# Minibinder mutants against a FeoA-like protein

The target was the ferrous iron transporter FeoA-like domain-containing protein from Gammaproteobacteria.

Target sequence: MSINGKTLASLKRGQKGVIAAVDASDPQVQRLMVLGLVEGAEVELAGCAIGGDPLEFRLFGTGISLRQEQARHFSVSAHEFGD

Starting binder: SLKKALKIAEEIVKFAIKKGIIKPDYVEIIKGEKGAMILGENPDKGTALVIVVLPEKISIVLLGKKIRKKVVEELEKEVEKYRKLIKISFIYVD

All binding outcomes here were computed from predicted structures; nothing was measured.

## 1. Lys31 to Trp

For the Lys31 to Trp mutant, the predicted result was parity in binding with the starting design, which remained the incumbent. On the binder's first strand, lysine only grazed target Phe60, and tryptophan did no more. The large ring apparently found nothing to bury itself against.

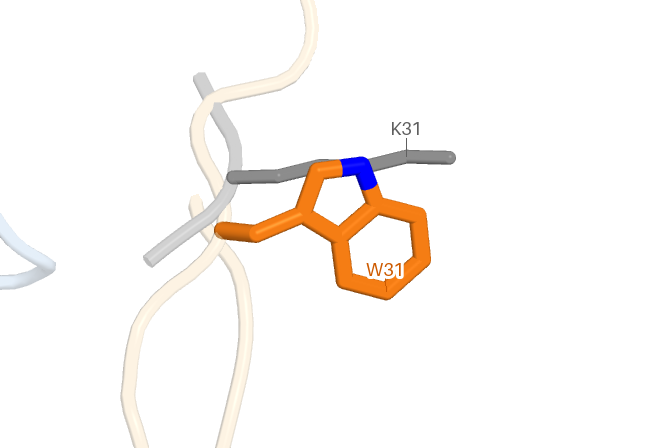
Lys31 to Trp, with the old side chain gray and the new one orange; target residues, blue in the close-ups, are too distant to appear here. Dashes in these pictures mark polar contacts in a single prediction; only those that persist from model to model count as bonds in the text.

## 2. Lys57 to Asn

Modelled binding of the Lys57 to Asn mutant paralleled the incumbent's, so lysine stayed. Both side chains merely brushed target Glu39 from the fourth strand, suggesting that the positive charge contributed little in this pose.

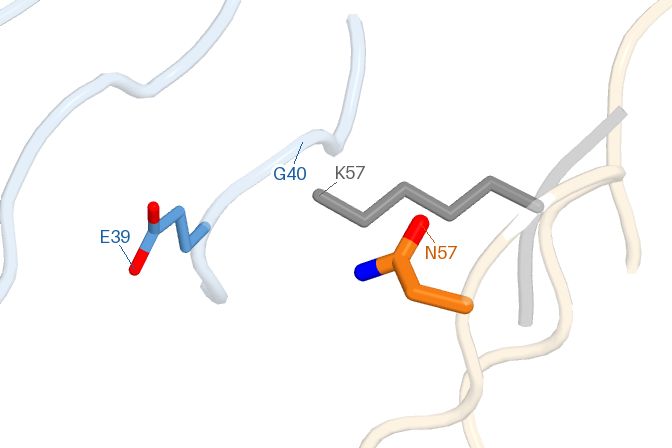
Lys57 to Asn, with target Glu39 and Gly40.

## 3. Ile30 to Arg

With Ile30 mutated to Arg, predicted association was favored over the incumbent, and the mutation was kept. Isoleucine had scarcely reached target Phe60 and Thr62 from the first strand, whereas arginine lay against Thr62. A long, flexible side chain with a charged tip probably suited this partly polar surface better. The gain came despite binder Ser59 losing its hydrogen bond to the backbone of target Glu39.

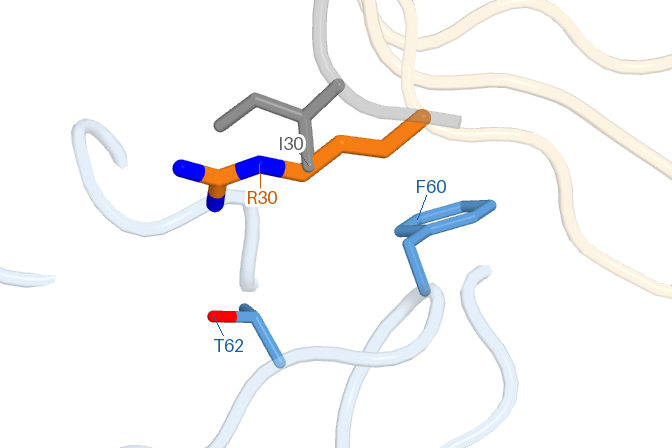
Ile30 to Arg, with target Phe60 and Thr62.

## 4. Gly35 to Ile, Ser59 to Val and Val93 to Thr

The binder received Gly35 to Ile, Ser59 to Val and Val93 to Thr together. What followed was severe impairment of predicted binding, and none was kept. Previously, binder Gly35 had grazed target Phe60, Ser59 had rested on target Val38, and Val93 on target Gln30. The mutant could not be placed reliably on the target, so neither a contact nor a single mutation could be blamed.

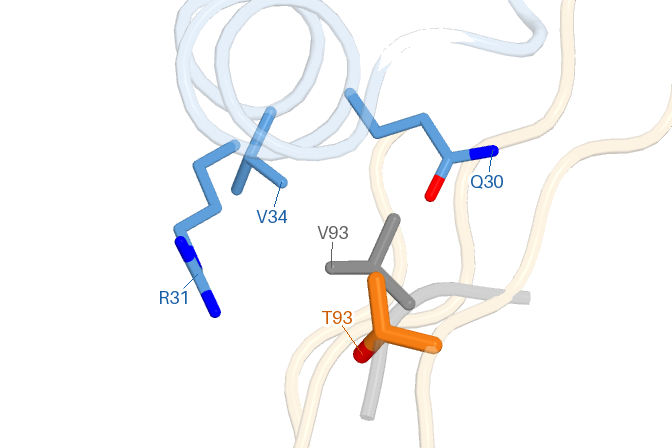
Val93 to Thr, superposed on the earlier design's pose, with target Gln30, Arg31 and Val34.

## 5. Met37 to Ser

For the Met37 to Ser mutant, computed affinity declined, and methionine stayed. Serine still touched target Phe60 from the second strand, but the binder shifted, gaining contacts around target Val34 and Leu35 while binder Val52 left target Gly36. A small hydroxyl-bearing side chain was probably a poor substitute for methionine's long nonpolar surface against an aromatic ring.

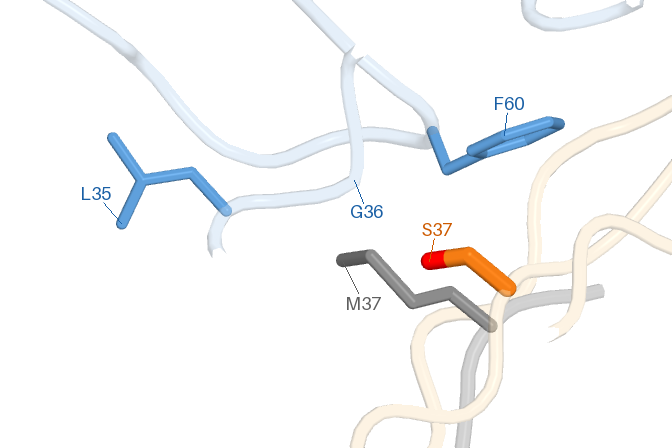
Met37 to Ser, with target Leu35, Gly36 and Phe60.

## 6. Lys57 to Arg

When binding was modelled for Lys57 to Arg, the result was parity with the incumbent, which stood. In this background binder Lys57 already formed a salt bridge with target Glu39. Arginine preserved it and added packing against the same residue, so the two bases seemed interchangeable.

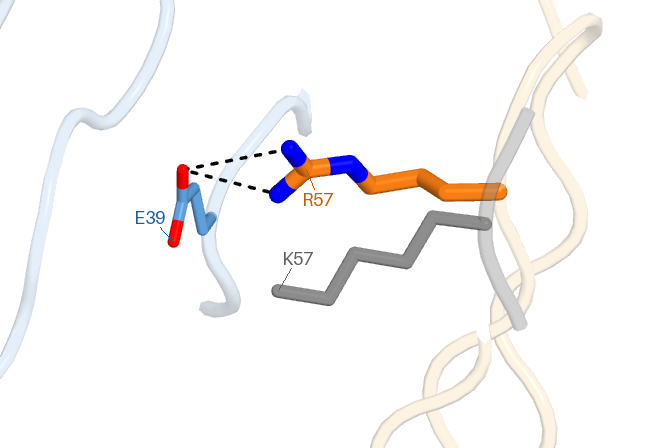
Lys57 to Arg, with target Glu39.

## 7. Arg30 to Lys

The Arg30 to Lys mutant roughly matched the incumbent in predicted binding, and arginine was retained. Lysine only skimmed target Phe60 and Thr62, giving up arginine's closer fit to Thr62, while binder Lys34 gained a salt bridge to target Glu42. Either that bridge compensated, or a long basic side chain mattered more than its exact packing.

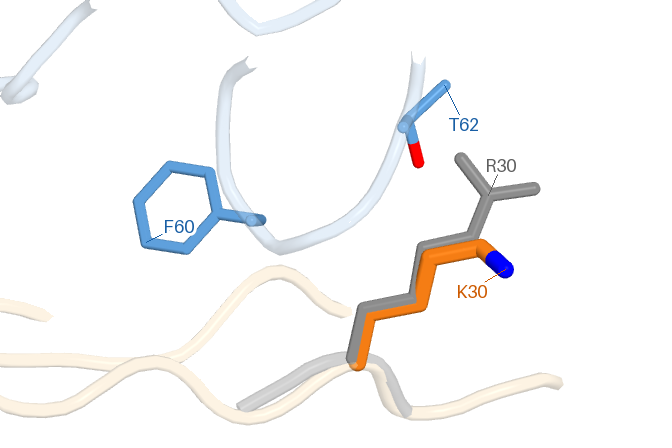
Arg30 to Lys, with target Phe60 and Thr62.

## 8. Gly32 to Asn

For the binder carrying Gly32 to Asn, modelled association was favored, making it the new incumbent. Glycine had offered target Phe60 almost nothing from the first strand; asparagine put a side chain against it. The pose also moved, pairing binder Lys34 with target Glu42, though bringing it near the like-charged target Lys16. Fuller coverage of Phe60 and the salt bridge may both have helped.

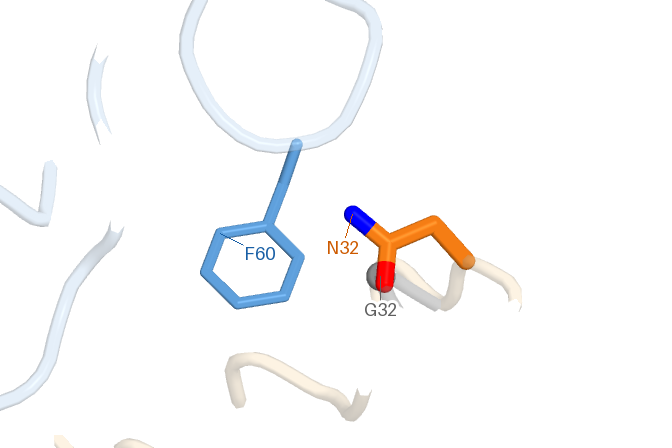
Gly32 to Asn, with target Phe60.

## 9. Ser59 to Phe

Ser59 was mutated to Phe. A large loss of predicted binding followed, and the incumbent stood. On the fourth strand, serine had been hydrogen-bonded again to the backbone of target Glu39. Phenylalanine instead pressed on target Val38 and Glu39, and the binder moved, separating its Met37 from target Leu59 and its Ala48 from target Val34. In this background, the ring seemed to fit only at the expense of packing elsewhere.

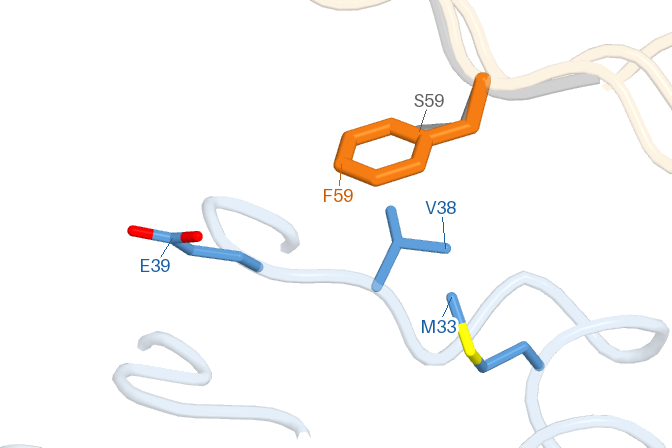
Ser59 to Phe, with the old binder superposed on the new pose, beside target Met33, Val38 and Glu39.

## 10. Val52 to Phe

With Val52 mutated to Phe, computed affinity fell sharply, and valine stayed. From the third strand, valine had fitted against target Gly40, Ala41 and Phe60. Phenylalanine met target Gly36, Val38 and Phe60 in a shifted pose, and binder Met37 and Ala48 lost contacts. Glycine and alanine let a partner approach closely, which probably left too little room for a ring here.

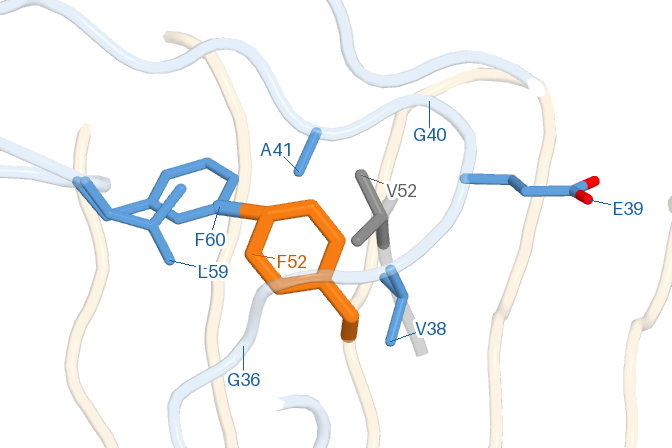
Val52 to Phe, with target residues including Gly36, Val38, Gly40, Ala41 and Phe60.

## 11. Val61 to Leu

For Val61 to Leu, the binding prediction was a loss relative to the incumbent, and the mutation was dropped. Valine, on the fourth strand, had touched target Met33 and Val38; leucine kept both and reached target Val34 too. The contacts alone did not explain the loss, although leucine's greater length or different branching may have fitted less comfortably.

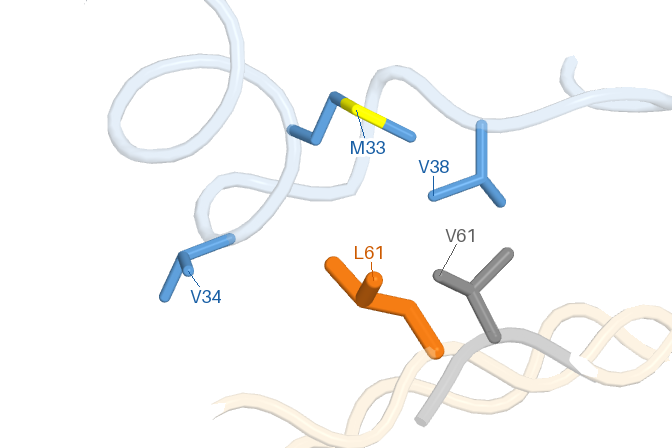
Val61 to Leu, with target Met33, Val34 and Val38.

## 12. Leu39 to Ala, Val50 to Ile and Lys57 to Asn

The mutant combining Leu39 to Ala, Val50 to Ile and Lys57 to Asn underperformed the incumbent in modelled binding and was set aside. Alanine lost leucine's hold on target Leu35, isoleucine kept target Val34 but lost Val38, and asparagine gave up the salt bridge to target Glu39. Any of these could have contributed. Lys57 to Asn had been neutral alone, but in a pose where it had no bridge to lose.

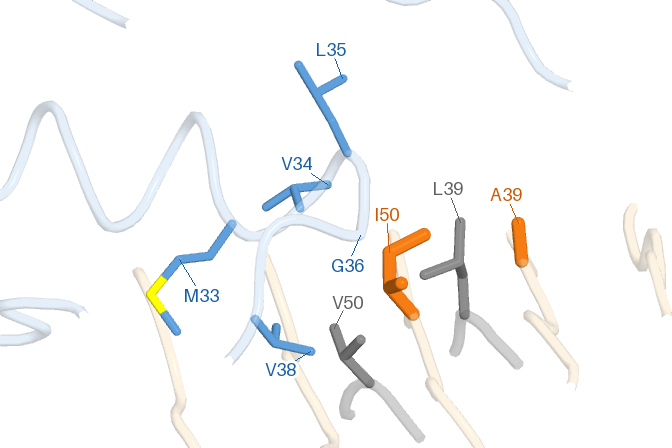
Val50 to Ile and Leu39 to Ala, with target Met33, Val34, Leu35, Gly36 and Val38.

## 13. Val61 to Thr

For the binder carrying Val61 to Thr, predicted association was favored, and it became the incumbent. Threonine stayed against target Val38 but released target Met33. Binder Ile91 meanwhile reached target Glu39, whose backbone lost its hydrogen bond with binder Ser59. Threonine retains valine's compact, branched shape, which may explain why it fitted, but the contacts gave no clear reason for the gain.

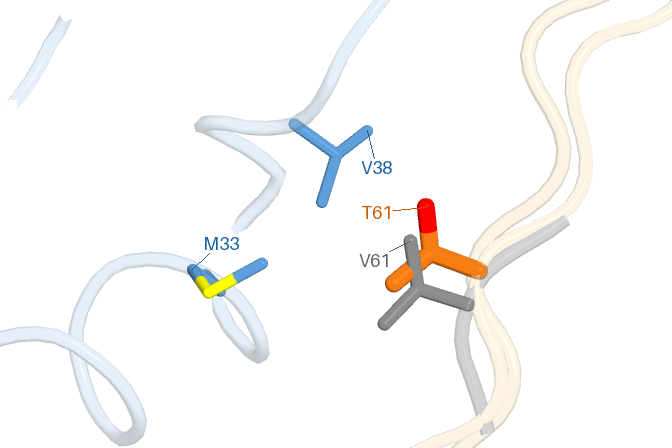
Val61 to Thr, with target Met33 and Val38.

## 14. Ile91 to Glu

Ile91 was mutated to Glu, with no net effect on computed binding, so isoleucine stayed. Isoleucine had leaned on target Glu39 from the fifth strand, whereas glutamate made no lasting contact, as might be expected near a like charge. Binder Ser59 picked up packing and a hydrogen bond with that same target residue, perhaps offsetting the loss.

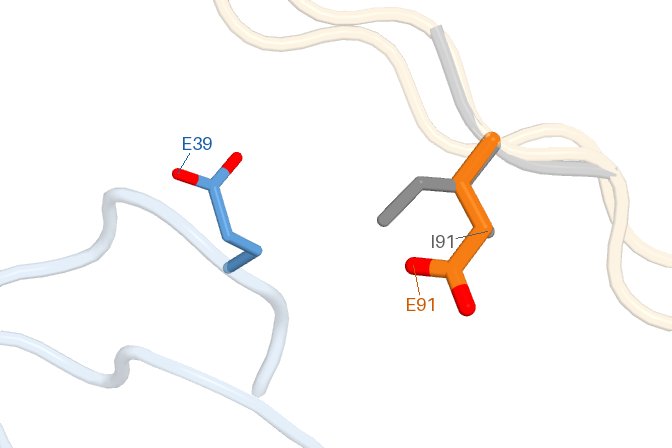
Ile91 to Glu, with target Glu39.

## 15. Ile21 to Leu

For the Ile21 to Leu mutant, predicted affinity held steady, and the incumbent was unchanged. Neither side chain in this binder loop consistently touched the target, so the conservative swap presumably had little to act on.

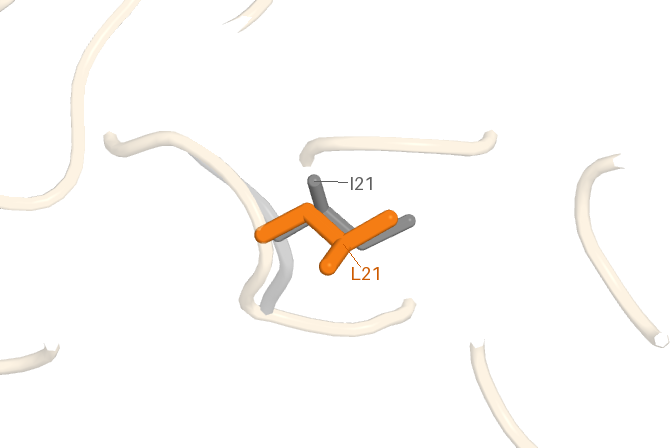
Ile21 to Leu, with no target residue near enough to be drawn.

## 16. Ala36 to Tyr, Ser59 to Phe and Ile91 to Lys

Binding was modelled for Ala36 to Tyr, Ser59 to Phe and Ile91 to Lys together, and the result was a gain over the incumbent; all three were kept. Tyrosine, like alanine, only grazed target Phe60. Phenylalanine lay across target Glu39 and Gly40, which serine had hardly reached, and lysine replaced isoleucine's packing on target Glu39 with a salt bridge.

Ser59 to Phe alone had been very damaging in an earlier background, where the ring met target Val38. Binder Thr61 or the accompanying mutations may have let it settle differently, but no single mutation could be credited.

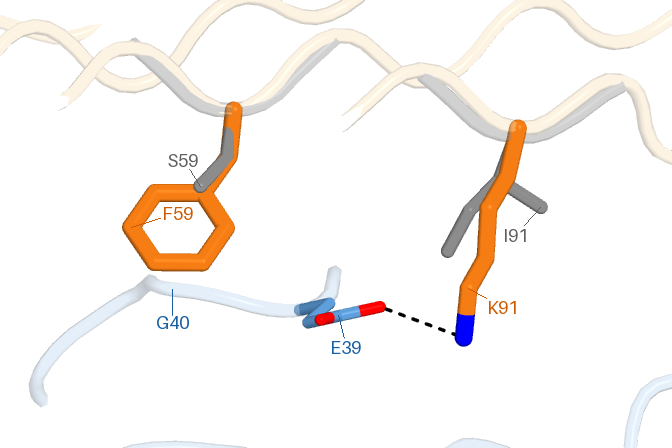
Ser59 to Phe and Ile91 to Lys, with target Glu39 and Gly40.

## The best design and what the predictions favored

Mutant 16 ranked best, far above the start in predicted binding, and its interface was modelled with confidence. It carried Ile30 to Arg, Gly32 to Asn, Ala36 to Tyr, Ser59 to Phe, Val61 to Thr and Ile91 to Lys.

Final binder: SLKKALKIAEEIVKFAIKKGIIKPDYVEIRKNEKGYMILGENPDKGTALVIVVLPEKIFITLLGKKIRKKVVEELEKEVEKYRKLIKISFKYVD

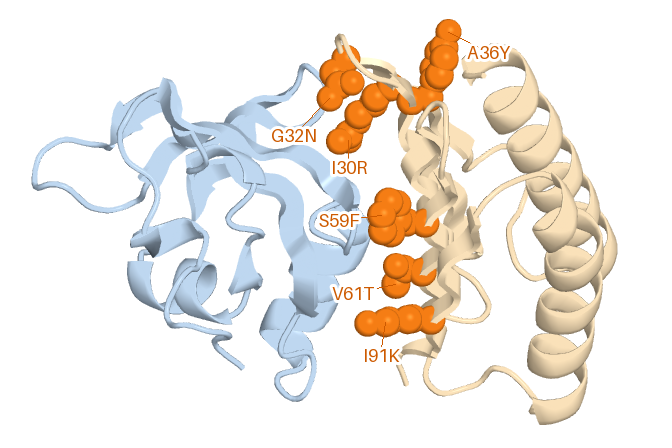
The final complex, with the target pale blue, the binder pale orange and side chains that differ from the start as orange spheres.

The predictions favored a largely nonpolar sheet face, made of binder Met37, Leu39, Ala48, Val50, Val52 and Leu63, covering the target from helical Met33, Val34 and Leu35 across to Val38, Gly40 and Phe60. Around target Phe60 and Thr62, they preferred a long basic residue at binder position 30, asparagine over glycine at 32, and methionine over serine at 37. Compact, branched side chains did best at binder positions 52 (valine) and 61 (threonine).

Complementary charges bordered this patch in the best model: binder Glu33 with target Lys16, binder Lys34 with target Glu42, and binder Lys91 with target Glu39. Their individual worth was not established.

The predictions argued against extra bulk at binder positions 52 and 61 and against shortening 37 to serine, and they were indifferent to the swaps at 21 and 31. Phenylalanine at binder position 59 depended on its surroundings: it was strongly disfavored as a lone mutation, and appeared in a favored design only alongside Tyr36, Thr61 and Lys91.